# An antibody Fv against bacterial ferrous iron transport protein A

Target, ferrous iron transport protein A: MIEKFLADLAPGEEGEIVSLGGGHGFQARLRAMGIVEGQRVRKLSRIRWGGPIILIVNRAQVAVGRGMARKITVRIDDDD

Starting Fv, with each chain numbered sequentially: VH: QVQLVQSGAEVKKPGASVKVSCKAFGYTFTRRSIHWVRQAPGQGLEWVGWITTYMGYTNYAQKFQGRVTMTRDTSISTAYMELSRLRSDDTAVYYCARERNIRPSLAIWGQGTMVTVSS VL: DIQMTQSPSSVSASVGDRVTIACRASESIDKYLNWYQQRPGKAPQLLIYAASTLRSGVPSRFSGSGSGTDFTLTINSLQPEDFATYYCQQNDAYPYTFGGGTKLEIK

Modelled complex:
Amino acid sequence: MIEKFLADLAPGEEGEIVSLGGGHGFQARLRAMGIVEGQRVRKLSRIRWGGPIILIVNRAQVAVGRGMARKITVRIDDDD
Amino acid sequence: QVQLVQSGAEVKKPGASVKVSCKAFGYTFTRRSIHWVRQAPGQGLEWVGWITTYMGYTNYAQKFQGRVTMTRDTSISTAYMELSRLRSDDTAVYYCARERNIRPSLAIWGQGTMVTVSS
Amino acid sequence: DIQMTQSPSSVSASVGDRVTIACRASESIDKYLNWYQQRPGKAPQLLIYAASTLRSGVPSRFSGSGSGTDFTLTINSLQPEDFATYYCQQNDAYPYTFGGGTKLEIK
């Protein structure tokens, strides 16, 4: 198993949120977007340059700024 | 071991629909996306789209929007691709493929399903 | 869509030769480039992912390099079983796109 920041996910990687960094207010904002420990997420391949990171969370696309993404840890199952 | 087994060859007339199945073995089906890729006789590979097996979220190449539907049945570890309003240029081998988790790529492929569309 | 251009479209070589296949993307795809081998009548098989990482079980005579727009697949000391068509494919952007293929024929 590999842990990395959400910001470091390659396009198409799926994993489980392990931890949220930052302070209480920052974490509350993430939780309101559905980004919580135990939640499975997938990073979409890009549609355009320089945009936010787009995740599939449950049944929705969720945009996450790159600054926020550096504070979220994801666990990716090793497999092949 | 890990494998994907597809349904058998189909012969269809123009205007019909075809539904190809892809049954997964040897891994937890809901933890990997399934992609569909086709190859016309003597031609290269063409990506059709993918489905997240956990939630059924789909993404299709634009040329297939409105004609393709990808679904799955998690109770039998099976993904499906249905292509409607078939034309002769839809004649191809249709592959399902499972994506890797780490630095994704199409690591496991089904054996392919030949779909022939002829009048 | 990101166009992937492979060259050459075909190559003839002898057992033991070194063969290099080029793949160019129409815009930067970073290192999100995969290589597949397809033997006649068979499904494609993943050889290399993330531009240069060999899939487990693939012979070390295969190697990949490049980033951005220009990528290469190299086969050192060509073997008879390497007769196949090779495809590059990018997964940086939707839709995923493949190169046109390079058919490798053994003299």

All structures and binding effects described here were computed, and however reasonable they look, none was measured.

## Candidate 1: H:M55F

The swap H:M55F in CDR-H2 left the predicted affinity about the same (H: and L: mark the antibody's heavy and light chains; target residues have no prefix). Methionine had rested against I56 and N58. Phenylalanine kept both and also reached R40 and V57, but the wider coverage brought no advantage, and the starting Fv remained the current lead.

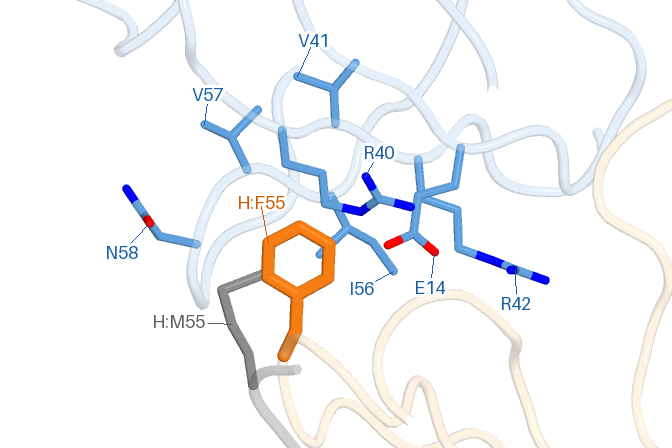
H:M55F is shown with the old side chain in gray, the new one in orange and target residues, including R40, I56, V57 and N58, in blue. Here and below, any dashes link polar atoms that lie close in one sampled model; the text goes by what most predictions agree on, which may be fewer bonds.

## Candidate 2: L:A93D

With L:A93D in CDR-L3, the Fv ranked better and became the current lead. Alanine had lain against R46, whereas aspartate only grazed S45, and L:E27 lost its salt bridge to R46. An acid might suit this basic neighborhood, but the local contacts did not explain the gain. It may have arisen elsewhere, as H:R32 acquired a salt bridge to E14 and a hydrogen bond to the G12 backbone.

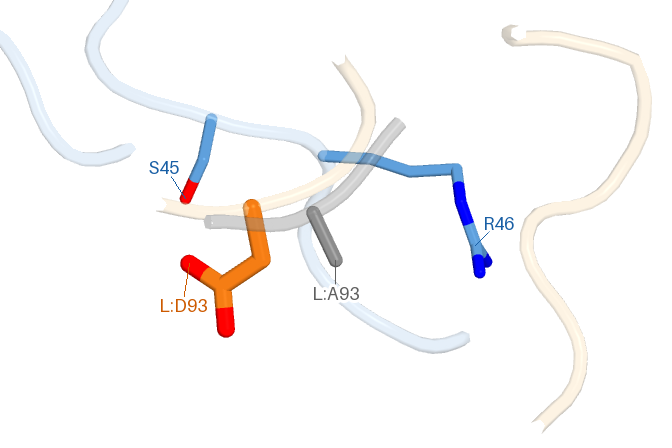
L:A93D is shown beside target residues S45 and R46.

## Candidate 3: H:T52V

H:T52V in CDR-H2 came out far behind in the prediction. Threonine had only brushed R42, and valine made similarly faint contact with E14 and R42, while H:R32 left G12 and E14 for D79. Since the two side chains are nearly the same size, the threonine hydroxyl may have helped to hold the loop in shape.

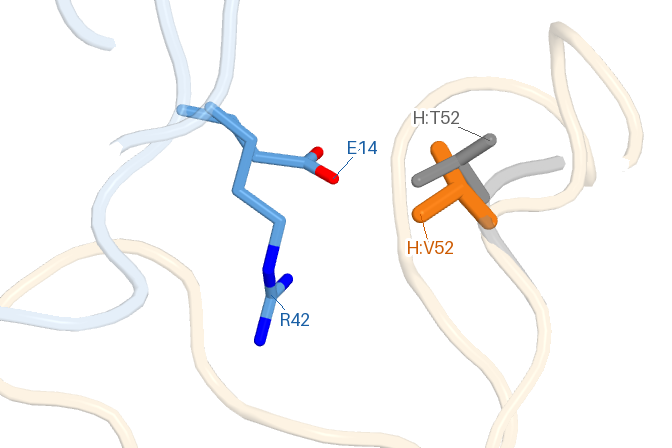
H:T52V is shown near target residues E14 and R42.

## Candidate 4: H:S33E

The modelled interaction became much weaker with H:S33E in CDR-H1. Serine had formed hydrogen bonds with E14 and R42. The glutamate variant could not be placed reliably, but a longer, negative side chain would plausibly crowd this site and repel E14.

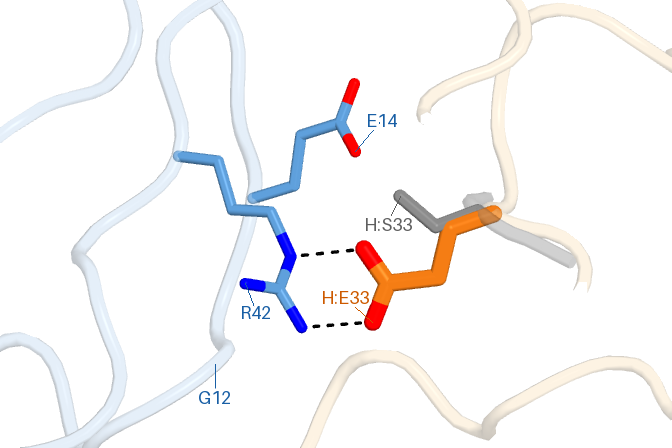
H:S33E is shown with target residues G12, E14 and R42.

## Candidate 5: H:R100K

H:R100K in CDR-H3 ranked far worse than the current lead. Lysine preserved both the packing and the salt bridge that arginine had made with D79, so the direct contacts offered no explanation. H:R32 did lose its hold on G12 and E14, suggesting that the shape of arginine at H:100 influenced the neighboring loop.

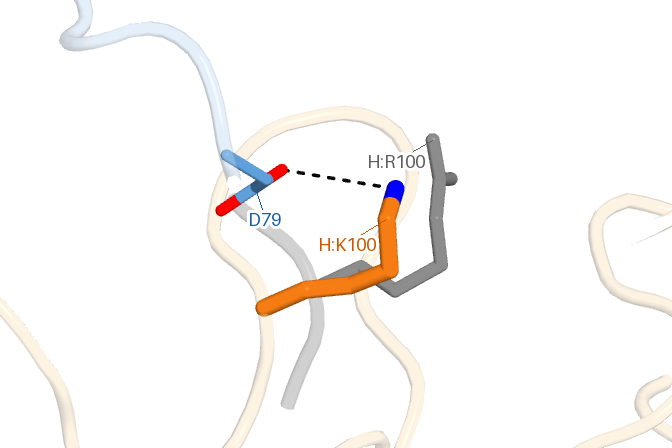
H:R100K is shown next to target residue D79.

## Candidate 6: H:I102S

The CDR-H3 swap H:I102S was expected to reduce affinity. The hydrogen bond from this residue's backbone to D79 survived, but isoleucine's contact with I2 disappeared. A small polar side chain was probably a poor substitute in that hydrophobic pairing.

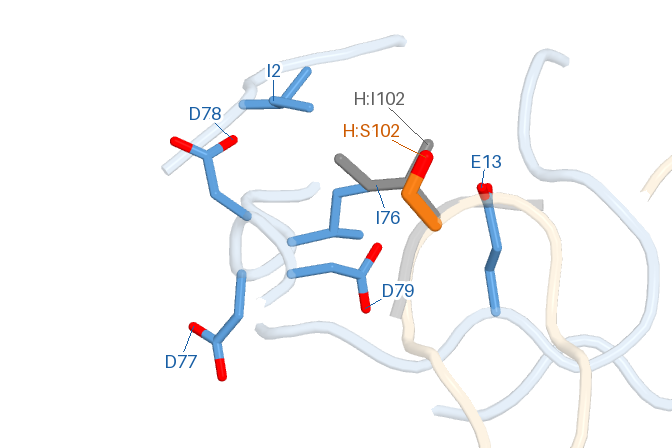
H:I102S is shown among target residues that include I2, I76, D78 and D79.

## Candidate 7: L:Y32E

L:Y32E in CDR-L1 came out behind in the prediction. Tyrosine had leaned on both P11 and R46, whereas glutamate touched only P11 and formed no salt bridge with the arginine. The broad aromatic ring appeared to suit this surface better than a flexible, charged chain.

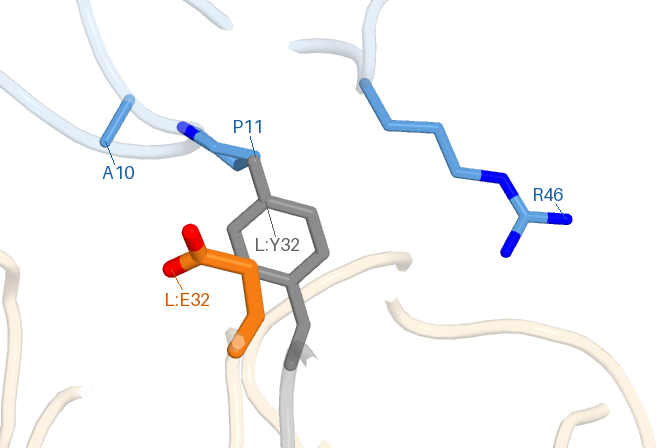
L:Y32E is shown with target residues A10, P11 and R46.

## Candidate 8: H:Y27E

The Fv carrying H:Y27E in CDR-H1 ranked far worse. Tyrosine had scarcely reached D80, and glutamate found no lasting partner on the target. Further along the loop, however, H:R31 lost its backbone hydrogen bond to R40 and H:R32 lost its bond to G12. The ring may therefore have supported CDR-H1 from within.

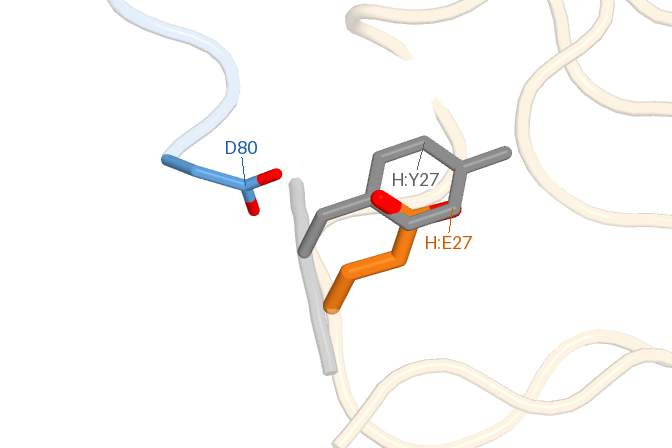
H:Y27E is shown with target residue D80.

## Candidate 9: L:Y32R

L:Y32R made the modelled interaction much weaker. No dependable arrangement of the complex emerged, so the new contacts were unknown. Removing the ring that had covered P11 and R46, and putting a positive charge near R46, could both have contributed.

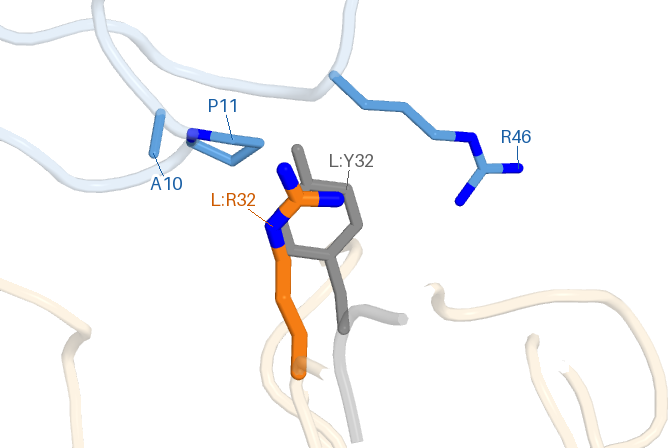
L:Y32R is shown alongside target residues A10, P11 and R46.

## Candidate 10: H:P104Y

H:P104Y in CDR-H3 was expected to reduce affinity sharply. Proline had fitted against G12 and E13, and the tyrosine variant's position on the target was uncertain. A glycine surface allows close approach, which probably favored the compact proline, and its rigid ring may also have set the loop's turn.

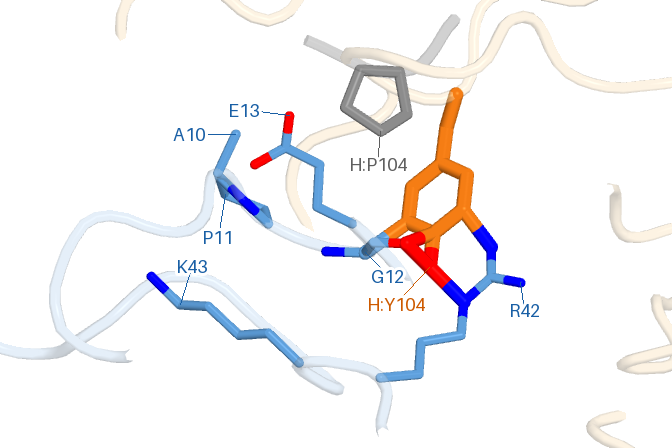
H:P104Y is shown with target residues A10 to E13, R42 and K43.

## Candidate 11: H:M55F, H:R100K and H:I102S

Together, H:M55F, H:R100K and H:I102S came out far behind in the prediction. The original residues had engaged I56 to N58, D79 and I2, but the new complex was too uncertain to interpret. The result was consistent with the separate setbacks from H:R100K and H:I102S, although each swap's share could not be assigned.

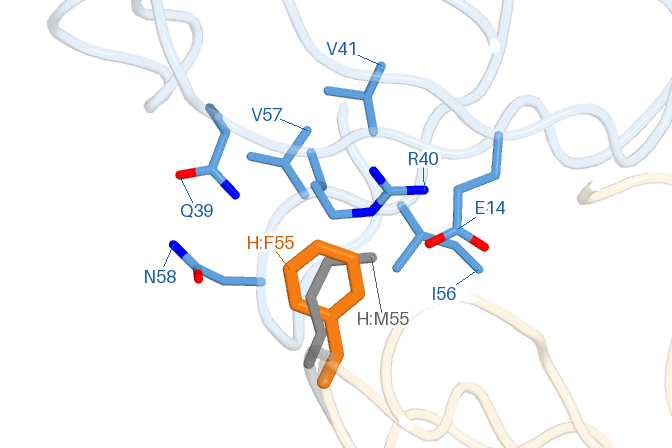
H:M55F is shown with target residues that include R40, I56, V57 and N58.

## Candidate 12: H:R100K, L:I29V and L:Y96F

The combination of H:R100K, L:I29V and L:Y96F ranked far worse. In the current lead, H:R100 paired with D79, while L:I29 and L:Y96 merely skimmed R46 and R42, respectively. The variant gave no trustworthy binding geometry. H:R100K had been very costly alone, so little could be concluded about the two light-chain swaps.

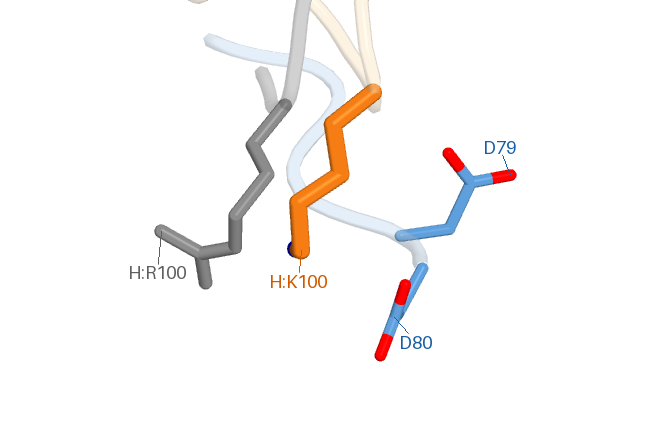
H:R100K is shown near target residues D79 and D80.

## Candidate 13: H:N101Q

With H:N101Q in CDR-H3, the modelled interaction weakened. Asparagine had sat against D77, hydrogen-bonded to the D78 backbone and used its own backbone to bond with D79. Glutamine retained only the D77 contact. Its extra methylene probably moved the amide out of register with the target's acidic tail.

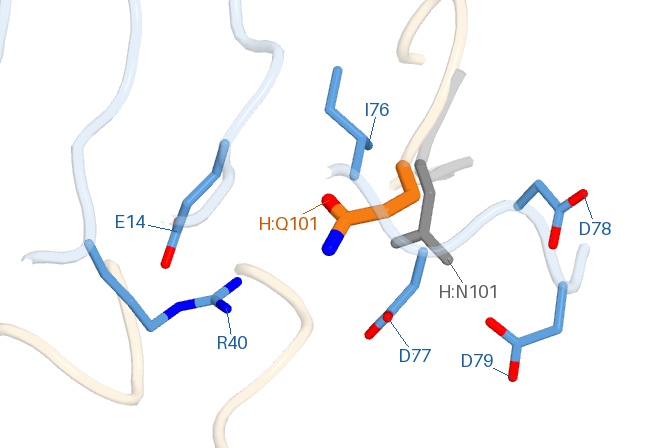
H:N101Q is shown with target residues that include D77, D78 and D79.

## Candidate 14: H:M55S

H:M55S was expected to enhance affinity, and it joined L:A93D in the current lead. Methionine had spread across I56, V57 and N58. Serine stayed against N58 and hydrogen-bonded to that residue's backbone, while its own backbone bonded to R59. Given that phenylalanine had earlier made no difference, this target loop seemed to reward short-range polar bonds more than hydrophobic coverage.

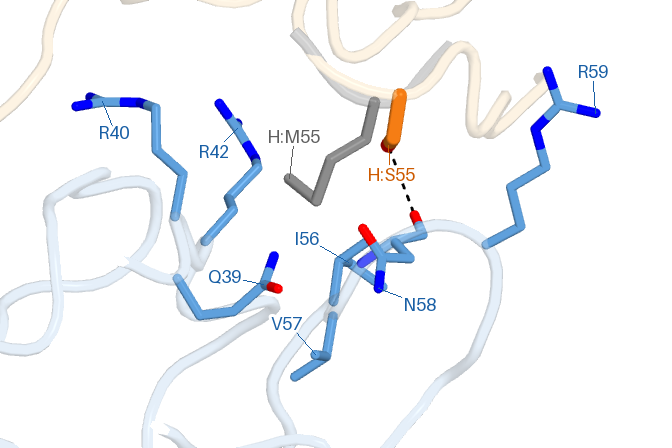
H:M55S is shown with target residues that include I56, V57, N58 and R59.

## Candidate 15: H:R32H, H:S33A and L:Y94L

The set of H:R32H, H:S33A and L:Y94L came out ahead in the prediction, and all three swaps entered the current lead. Histidine settled against D78, giving up arginine's bonds to G12 and E14 but also ending its close approach to the like-charged R42. Alanine lost serine's hydrogen bonds to E14 and R42. Leucine lay along L44 and S45, without tyrosine's hydrogen bonds to R42 and the L44 backbone.

Elsewhere, H:Y54 gained contact with E14 and a hydrogen bond to the R42 backbone, while H:R100 released D79. Reduced repulsion and a new fit around R42 may have outweighed the lost bonds, but no single swap could be credited.

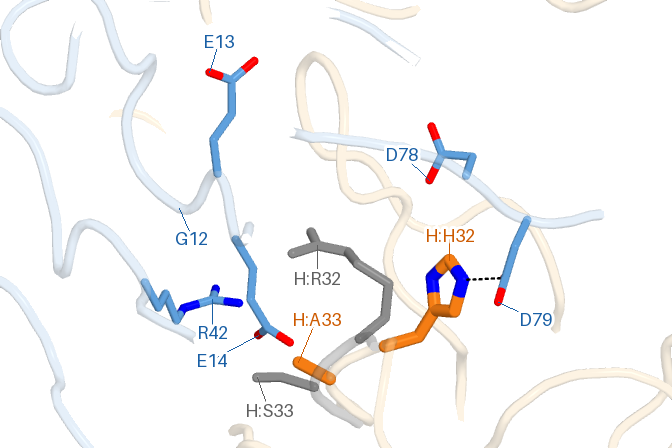
H:R32H and H:S33A are shown with target residues that include G12, E14, R42 and D78.

## Candidate 16: H:E99P

H:E99P in CDR-H3 ranked far worse than the current lead. Glutamate had formed a salt bridge with R42, whereas proline made no persistent contact. H:W50 also came away from L44, and H:Y54 from V41 and the R42 backbone. Both the missing charge and proline's constraint on the loop could have been responsible.

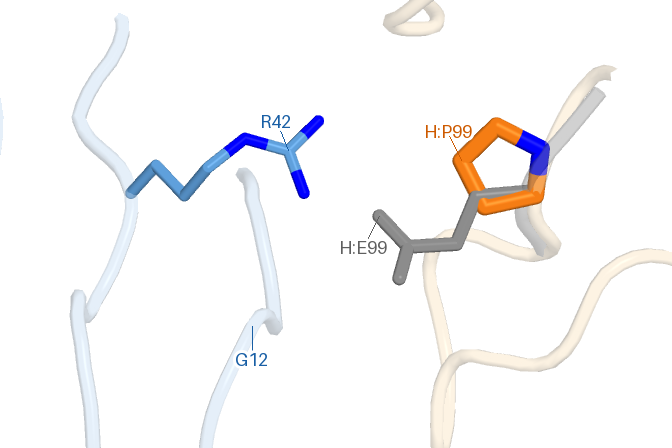
H:E99P is shown beside target residues G12 and R42.

## Candidate 17: L:Y32R

Repeated on the updated lead, L:Y32R was expected to reduce affinity. Tyrosine had covered A10 and P11, but arginine kept only P11, and L:D92 lost its backbone-to-backbone hydrogen bond with R46. As with the earlier swaps here, the likeliest reading was that the site preferred a ring to a charged chain of either sign.

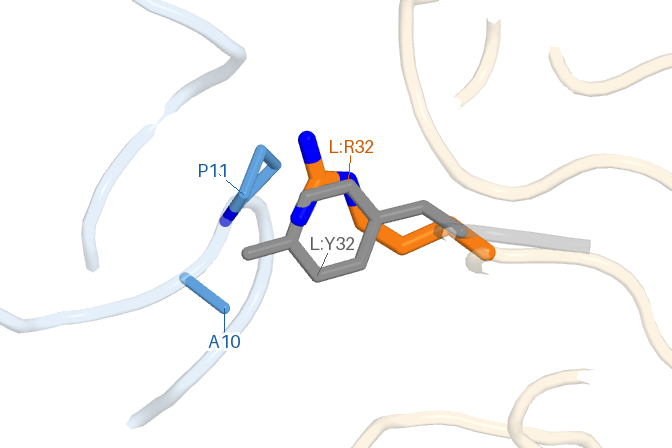
L:Y32R is shown with target residues A10 and P11.

## The resulting Fv

Candidate 15 was the best overall and ranked far better than the starting Fv, with a confidently predicted interface. It carried H:R32H, H:S33A, H:M55S, L:A93D and L:Y94L.

Its sequence: VH: QVQLVQSGAEVKKPGASVKVSCKAFGYTFTRHAIHWVRQAPGQGLEWVGWITTYSGYTNYAQKFQGRVTMTRDTSISTAYMELSRLRSDDTAVYYCARERNIRPSLAIWGQGTMVTVSS VL: DIQMTQSPSSVSASVGDRVTIACRASESIDKYLNWYQQRPGKAPQLLIYAASTLRSGVPSRFSGSGSGTDFTLTINSLQPEDFATYYCQQNDDLPYTFGGGTKLEIK

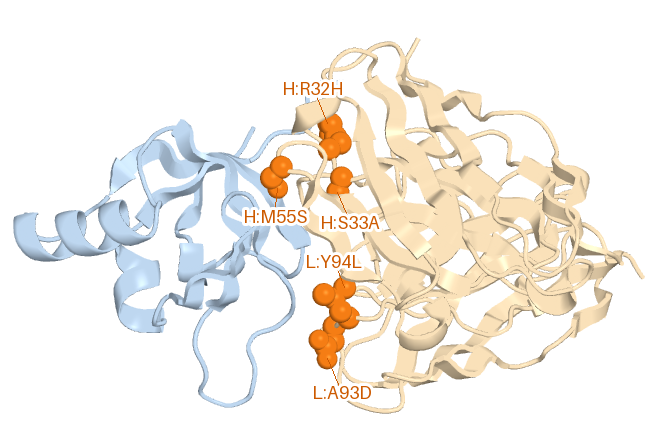
The whole final complex is shown with the target in pale blue, the binder in pale orange and the side chains that differ from the start as orange spheres.

## What the predictions favored against this target

The predictions favored acids facing the target's R42 and R46, and bases facing its acidic tail. H:E99 paired with R42, and in the final complex L:E27, L:D92 and L:D93 all formed salt bridges with R46. H:R31, H:R98 and H:R100 engaged D77 to D80. Geometry appeared to matter along that tail, since arginine outranked lysine at H:100 and asparagine outranked glutamine at H:101.

The uncharged contacts called for side chains of fitting size: a hydrophobic H:I102 against I2, a compact H:P104 against G12 and E13, and an aromatic L:Y32 over A10 and P11. The rings of H:W50, H:Y54 and H:Y57 covered the strands around R42 and I56, while a small hydrogen-bonding residue did best at H:55. Histidine at H:32, alanine at H:33 and leucine at L:94 were supported only as a set.

The predictions disfavored either charge at L:32, glutamate at H:33, proline at H:99, serine at H:102 and a bulky ring at H:104. They also favored keeping H:Y27 and H:T52, which hardly met the target but may have shaped the loops that did.